Mutational Analysis of a Nanobody Designed Against a Carrier Domain

The target is a carrier domain-containing protein from Alphaproteobacteria.

Target sequence: MSDIDKGLLEIIKGHAIGLTGEPTRETPIADLGIDSFSIVEIIYEVEEKLGVEVPFNANENPLGNMKTVGDLIDAVKKLAGKE

Starting nanobody, numbered sequentially rather than by an antibody scheme: QVQLVESGGGLVQPGGSLRLSCAASGFTFEDYEHLSLGWFRQAPGQGLEAVAAIEVADGETYYADSVKGRFTISRDNSKNTLYLQMNSLRAEDTAVYYCAANIIEGEDDPVWNFYWGQGTLVTVSS

Predicted structure:
């Protein structure tokens, strides 16, 4: 697990509500207890920590087909150009 | 192809009003049981702030404390458009405003799809 992946996992953990353990890549997003607005806050925190700007209105589905924390991490890394 | 396009931003005096629009394409508001629509804003040098949201299925709305009583979120399903009516504007409301949609499909294994637009600038200044 890369240092970037660990950092993203810690950011996501910081937004979870009532989670009793460490989230893993396999943790369902639904288990985090977050709302749709938390996704935006997570993206902002990633931008600030990585010093990148996330493009808006991209041709690709930027945060699509996400089920797990791993999916969210991978989507955010792609947006930030850190795949 | 889901797209969200914001409009209606501009320069306005403190105490003034603006109405923002967000035209959606590539889906309709009636297509999904779990659709959340919302407005987010980012002022220069600030974090992203959730402003208002609406759950399309039941019409339930949510507002940030900083905008309650001044801003009203609404939508028109026949025009596939989300609105934000902003009244009693203050200098602190100056920001780029983004429209967003979150589509969650499935009951046992939910799939999240989150989209946003390019933003529209609102400047509140004398």
């Amino acid at each position: 697990m890369s240092d970037i992946d660990k950092g993203l996992l810690e950011i996501i953990k910081g937004h979870a509500i009532g989670l009793t353990g460490e989230p893993t890549r396999e943790t369902p997003i639904a288990d985090l207890g977050i709302d749709s607005f938390s996704i935006v806050e997570i993206i902002y925190e990633v931008e600030e920590k990585l010093g990148v700007e996330v493009p808006f209105n991209a041709n690709e589905n930027p945060l699509g087909n996400m089920k797990t924390v791993g999916d969210l991490i991978d989507a955010v890394k792609k947006l930030a150009g850190k795949e | 192809q889901v797209q969200l396009v914001e409009s209606g931003g501009g320069l306005v005096q403190p105490g003034g009003s603006l109405r923002l629009s967000c035209a959606a394409s590539g889906f309709t508001f009636e297509d999904y049981e779990h659709l959340s629509l919302g407005w987010f804003r980012q002022a220069p040098g600030q974090g992203l702030e959730a402003v208002a949201a609406i759950e399309v299925a039941d019409g339930e709305t949510y507002y940030a404390d900083s905008v309650k009583g001044r801003f009203t979120i609404s939508r028109d399903n026949s025009k596939n458009t989300l609105y934000l009516q902003m009244n009693s504007l203050r200098a602190e409301d100056t920001a780029v405003y983004y429209c967003a949609a979150n589509i969650i499909e499935g009951e046992d294994d939910p799939v999240w799809n989150f989209y946003w637009g390019q933003g529209t600038l609102v400047t509140v200044s004398s």

All structures and binding effects described here are predicted by computation, not measured in a laboratory.

1. Leu35→His/Asn102→Leu in the binder is predicted to be helpful, and the result becomes the working design. In CDR3, Asn102 hydrogen-bonds to target Ser36; leucine gives up that bond but extends its contact to target Asp35 and Ile39. A nonpolar side chain plausibly suits the neighbourhood of Ile39. CDR1 position 35 has no steady contact before or after, although an indirect contribution cannot be excluded.

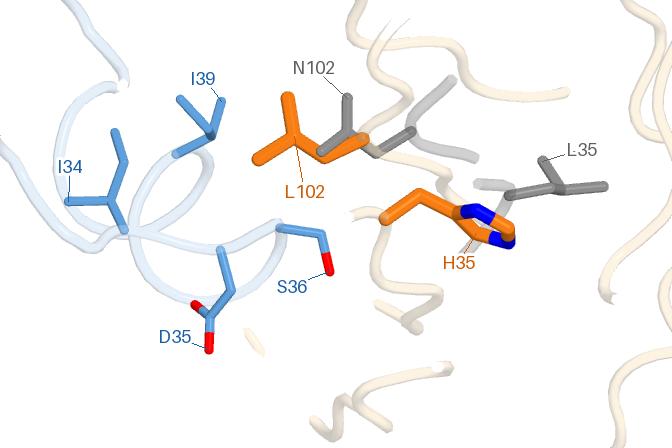
Asn102→Leu and Leu35→His are shown with target Asp35, Ser36 and Ile39, with old side chains gray, new ones orange and target residues blue. The close-ups each come from a single predicted structure, whose polar contacts are dashed; the description keeps to bonds found in a majority of the models.

2. Glu55→Asn/Trp112→Tyr is predicted to be harmful and is dropped. In CDR2, asparagine removes a negative charge near target Asp35 and meets target Phe37. In CDR3, tyrosine keeps tryptophan's contacts with target Ile29 and Met66 but loses the backbone bond to Asn65. The binder also shifts, and its framework Phe40 leaves target Val40 and Phe56, which may outweigh the relief of repulsion.

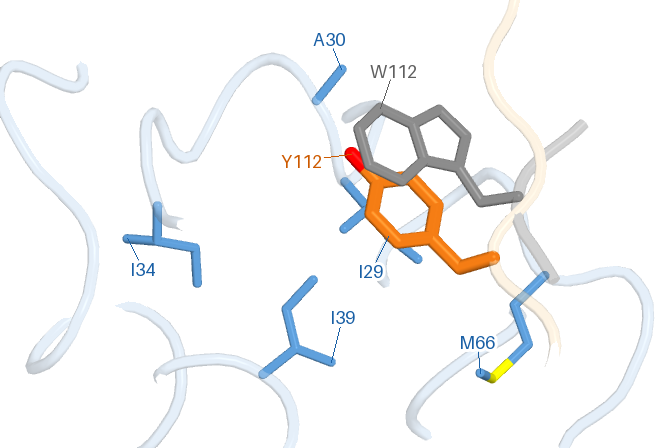
Trp112→Tyr is shown with target Ile29, Ile39 and Met66.

3. Trp112→Ile/Asn113→His is predicted to be harmless but brings no gain, so the working design stands. Isoleucine still touches target Ile29 and Met66 and keeps the backbone bonds to Asn65 and Met66. Histidine, like asparagine, bonds to the target Asn65 backbone. This stretch of CDR3 appears to accept different side chains while its backbone pairing survives.

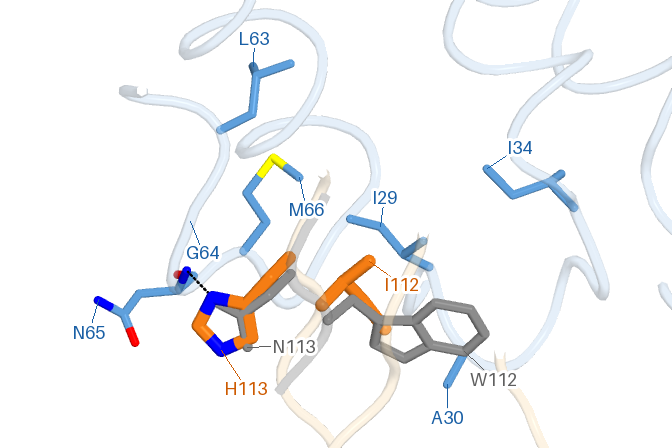
Trp112→Ile/Asn113→His appears beside target Ile29, Gly64, Asn65 and Met66.

4. For Asp109→Gln/Val111→Tyr, the predicted effect is very harmful, and both CDR3 mutations are discarded. Glutamine only grazes target Lys67, where aspartate forms a salt bridge. Tyrosine lies against target Asn65 and Lys67 as valine does. The lost charge pair is the likelier cause, though the added bulk may also matter.

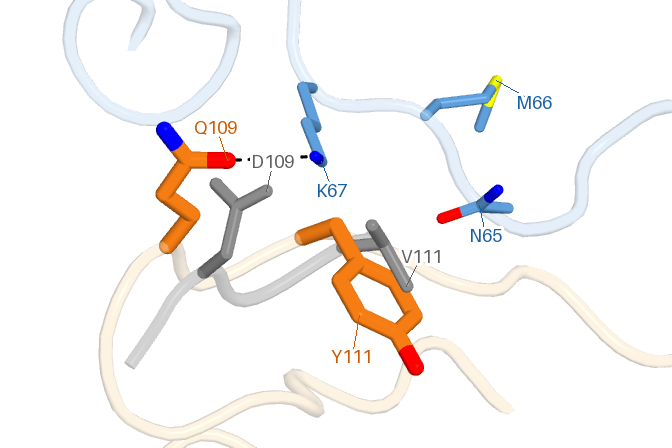
Asp109→Gln/Val111→Tyr is drawn with target Asn65, Met66 and Lys67.

5. Ala53→Ser/Phe114→Tyr is predicted to be harmful and is not kept. CDR2 position 53 touches target Phe37 either way. In CDR3, Phe114 rests against target Ser36, Ile39 and Leu63; tyrosine bonds to the Ser36 backbone and also reaches target Val40 and Met66. A hydroxyl may be costly in such nonpolar surroundings, and binder Phe40 loses its contact with target Phe56.

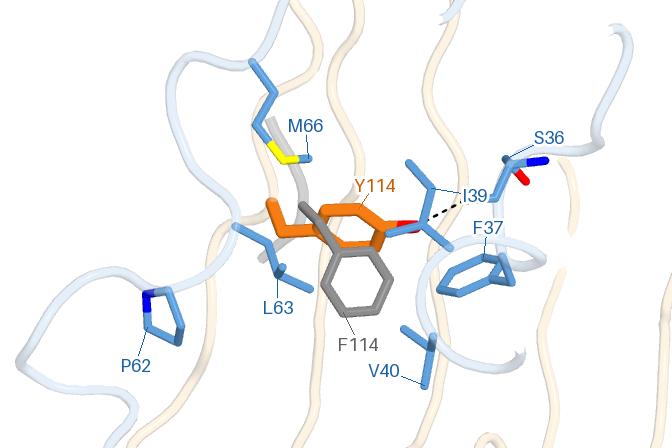
Phe114→Tyr is shown among target Ser36, Ile39, Val40, Leu63 and Met66.

6. Phe114→Tyr/Tyr115→Phe, predicted to be very harmful, is rejected. Tyr114 again bonds to the target Ser36 backbone, while the binder's own Ser36 again loses its bond there, suggesting that one interaction displaces the other. Phe115 engages target Asn61 more fully than tyrosine does. The contacts do not clearly explain the larger penalty.

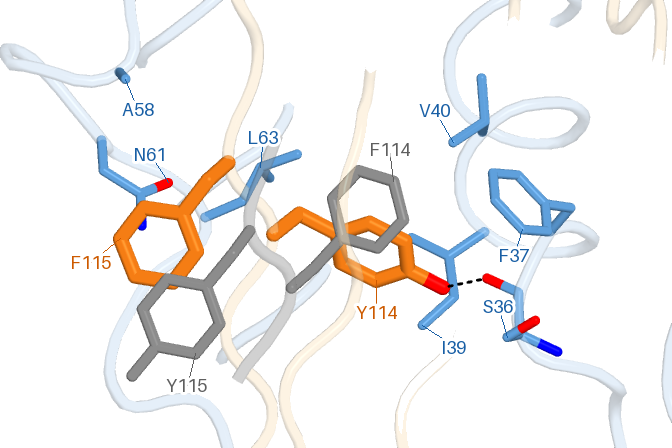
Phe114→Tyr/Tyr115→Phe appears with target Ser36, Ile39, Asn61 and Leu63.

7. Leu37→Arg/Gly38→Ala is predicted to be strongly harmful and is set aside. Both original CDR1 residues merely brush target Ser36; arginine finds no steady partner, and alanine only skims target Val40. The binder shifts, parting its Phe40 from target Phe56 and its Leu48 from target Ile43. The damage may therefore be indirect, arising from how the nanobody sits.

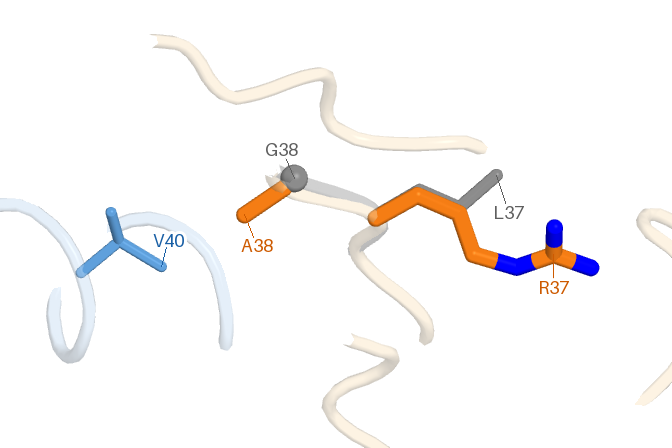
Leu37→Arg/Gly38→Ala is shown with target Val40, the old binder overlaid on the new pose.

8. Leu102→Thr/Trp112→Pro is predicted to be very harmful and is abandoned. No reliable bound arrangement emerges, so the new contacts are unknown. Proline lacks an amide hydrogen and could disrupt the backbone pairing with target Asn65 and Met66, while threonine offers target Ile39 less nonpolar surface than leucine.

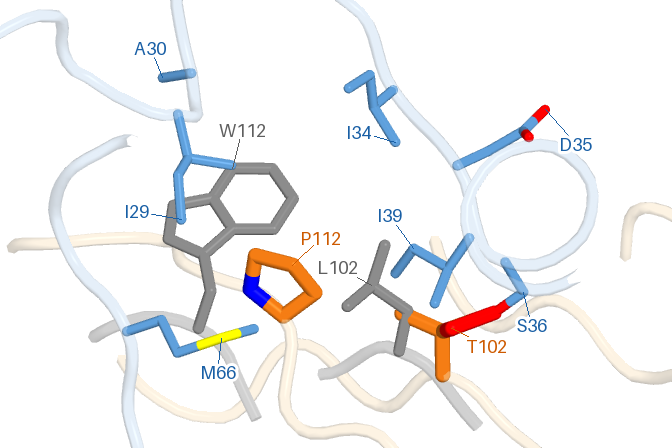
Leu102→Thr/Trp112→Pro is drawn with target Ile29, Asp35, Ile39 and Met66.

9. With Asn113→Ile/Phe114→Leu, the prediction is very harmful, and the working design is unchanged. The binder cannot be placed on the target with confidence. Isoleucine has no polar side chain to offer the target Asn65 backbone, and leucine may not fill the ring's space between target Ile39 and Leu63; either could be responsible.

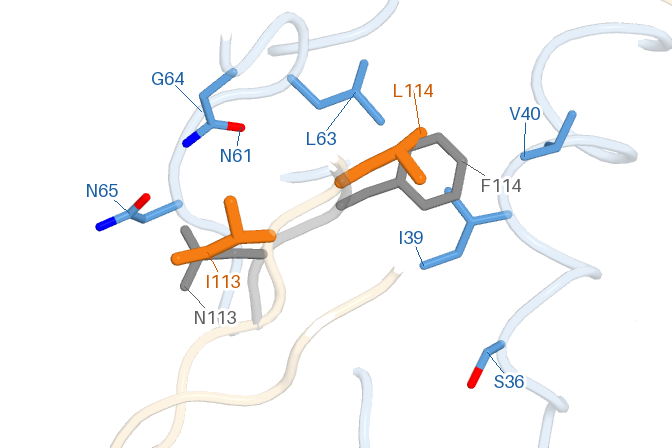
Asn113→Ile/Phe114→Leu appears with target Ile39, Leu63 and Asn65.

10. Leu37→Thr/Phe114→Ile is predicted to be severely harmful and is dropped. Position 37 loses only a glancing contact with target Ser36. Ile114 keeps the backbone bond to target Leu63 and touches Met66, but no longer nestles against target Ser36, Ile39 and Leu63 or bonds to Asn61. Backbone pairing alone seems insufficient here.

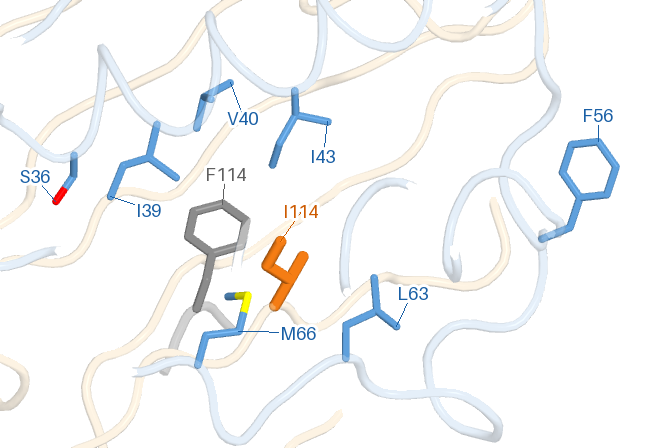
Phe114→Ile is shown among target Ser36, Ile39, Leu63 and Met66.

11. Gly38→Glu/Val111→Ile is predicted to be helpful, and both mutations join the working design. Where glycine scarcely reaches target Ser36, glutamate lies against it and forms a hydrogen bond. Isoleucine keeps valine's contacts with target Asn65 and Lys67 while offering more nonpolar surface. Framework Gln42 also gains a bond to target Glu47. Either mutation could account for the benefit.

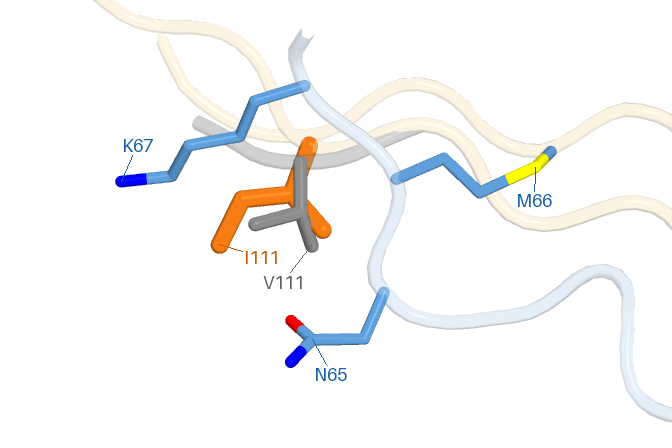
Val111→Ile is drawn beside target Asn65, Met66 and Lys67.

12. Glu38→Gly/Trp112→Glu is predicted to be very harmful, so neither is retained. Returning to glycine removes that position's bond to target Ser36. Glu112 still touches target Ile29, but loses side-chain contact with Ile34 and Met66 and the backbone bond to Asn65. A carboxylate probably suits this hydrophobic patch poorly.

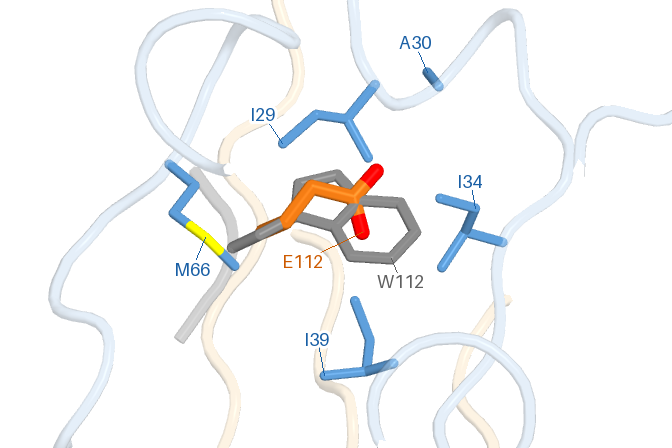
Trp112→Glu appears with target Ile29, Ile34 and Met66.

13. Ser36→Asp/Trp112→Tyr, predicted to be helpful, enters the working design. In CDR1, serine hydrogen-bonds to target Ser36; aspartate settles against that residue and bonds to its backbone, despite the like charge of target Asp35 nearby. Carboxylates often suit the exposed amides at the start of a helix, as may happen here. Tyr112 contacts target Ile29, Ala30 and Met66 and, unlike in trial 2, preserves the pairing with Asn65. Framework Gln42 gains contacts with target Val54 and Phe56. Tyrosine thus seems acceptable in this setting, though it need not be the source of the gain.

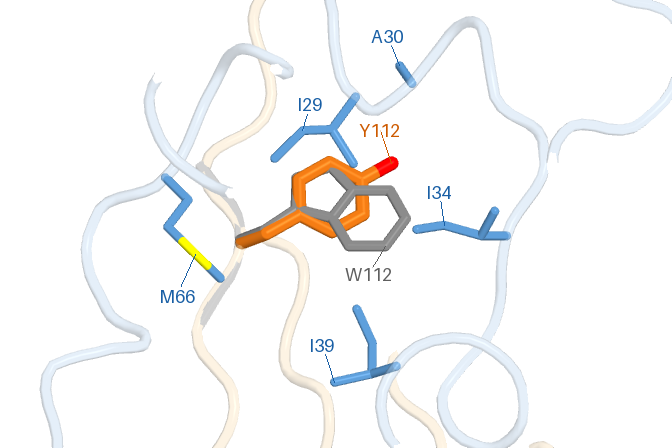
Trp112→Tyr is shown beside target Ile29, Ala30, Ile34 and Met66.

14. Asp109→Tyr/Phe114→Val is predicted to be strongly harmful and is rejected. Tyrosine touches target Pro28 and Lys67 but cannot replace the salt bridge. Valine still reaches target Ile39 and Leu63, though with less surface than a ring, and the bond to target Asn61 disappears. Binder Gln42 also loses target Glu47, Val54 and Phe56. Both mutations plausibly contribute.

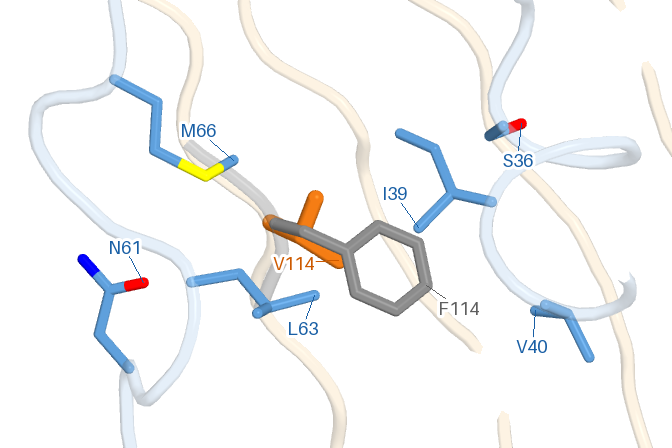
Phe114→Val is drawn with target Ile39, Asn61 and Leu63.

15. The predicted effect of Glu38→Met/Leu102→Ile is harmful, and the pair is discarded. Methionine keeps contact with target Ser36 and adds Val40, while isoleucine loses leucine's contact with target Asp35. Hydrogen bonds from binder Asp36 to target Ser36 and from binder Gln42 to target Glu47 vanish. Extra nonpolar contact apparently fails to repay these losses.

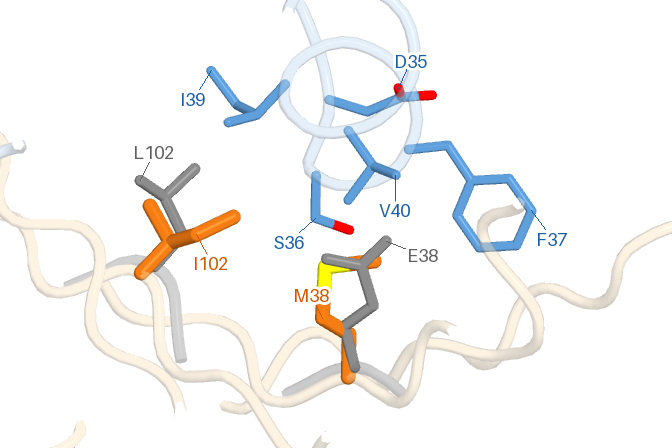
Glu38→Met/Leu102→Ile appears with target Asp35, Ser36, Ile39 and Val40.

16. Ile111→Val/Phe114→Leu is predicted to be very harmful and is not adopted. Valine preserves the contacts with target Asn65 and Lys67, whereas leucine holds target Leu63 but loses Ile39 and the bond to Asn61. Binder Gln42 again loses its partners. Since valine is tolerated in earlier working designs, the missing ring is the likelier cause.

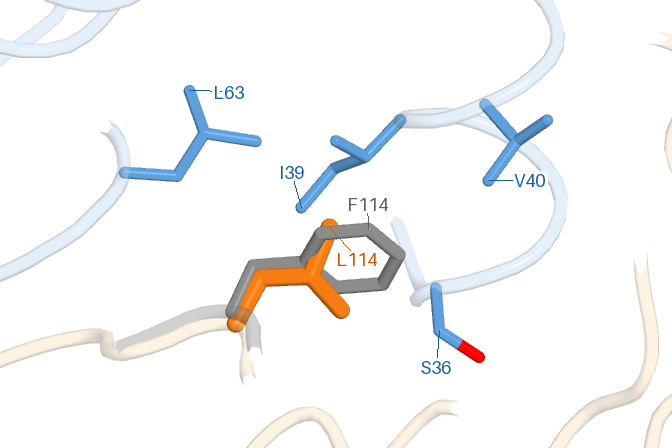
Phe114→Leu is shown among target Ser36, Ile39, Val40 and Leu63.

17. Leu102→Thr/Phe114→Val is predicted to be severely harmful, leaving the working design in place. Threonine touches target Ser36 but not Asp35 or Ile39. Valine stays against target Ile39 and Leu63 without bonding to Asn61, and binder Gln42 disengages. Shrinking both side chains probably leaves the target helix around Ile39 poorly covered.

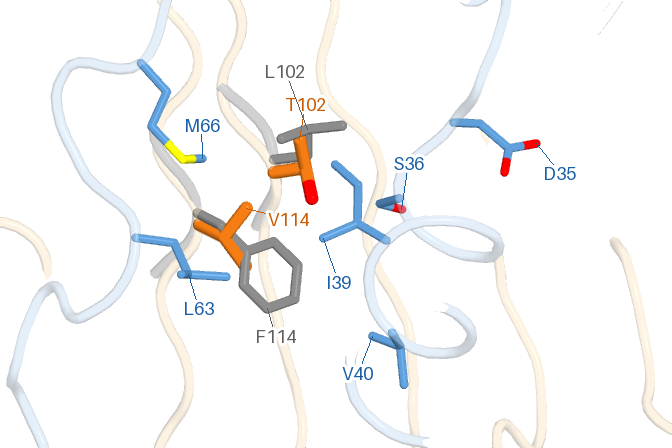
Leu102→Thr/Phe114→Val is drawn with target Asp35, Ser36, Ile39 and Leu63.

The best design overall comes from trial 13 and carries Leu35→His/Ser36→Asp/Gly38→Glu/Asn102→Leu/Val111→Ile/Trp112→Tyr. It is predicted to be far better than the starting nanobody, and its interface is modelled with confidence.

Final sequence: QVQLVESGGGLVQPGGSLRLSCAASGFTFEDYEHHDLEWFRQAPGQGLEAVAAIEVADGETYYADSVKGRFTISRDNSKNTLYLQMNSLRAEDTAVYYCAALIIEGEDDPIYNFYWGQGTLVTVSS

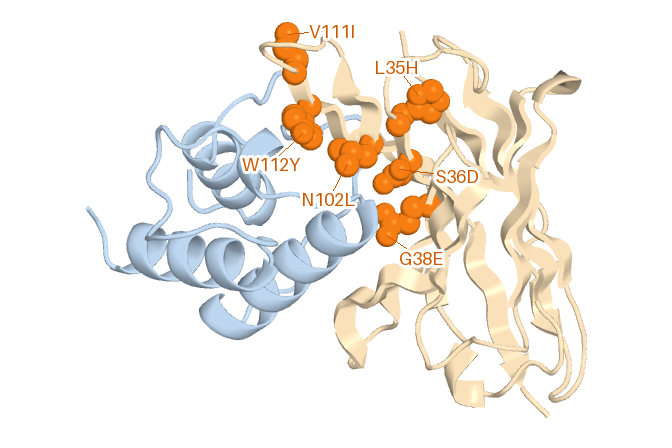
The whole final complex is shown with the target pale blue, the binder pale orange and side chains that differ from the start as orange spheres.

The predictions favor a binder whose CDR3 pairs with the backbone of target Leu63, Asn65 and Met66 while covering the adjacent nonpolar surface. Because mutations come in pairs, preferences at single positions remain inferences. The most consistent is phenylalanine at binder position 114, against target Ile39 and Leu63: every pair introducing tyrosine, leucine, isoleucine or valine there is predicted to be harmful. Also favored are leucine at 102 beside target Ile39, and aspartate at 109 and a branched aliphatic residue at 111, both facing target Lys67. Position 112 can accept tryptophan, tyrosine or isoleucine.

Outside CDR3, the predictions favor hydrogen-bond acceptors at binder positions 36 and 38, around target Ser36. The framework completes the interface, with nonpolar Phe40, Leu48, Tyr98 and Trp116 around target Phe56, and polar Gln42 bonded to target Glu47 and Val54. The changes to avoid in the binder are replacing Phe114, removing the charge at 109, placing threonine or isoleucine at 102, putting proline or glutamate at 112, and exchanging Leu37 for a polar or charged residue.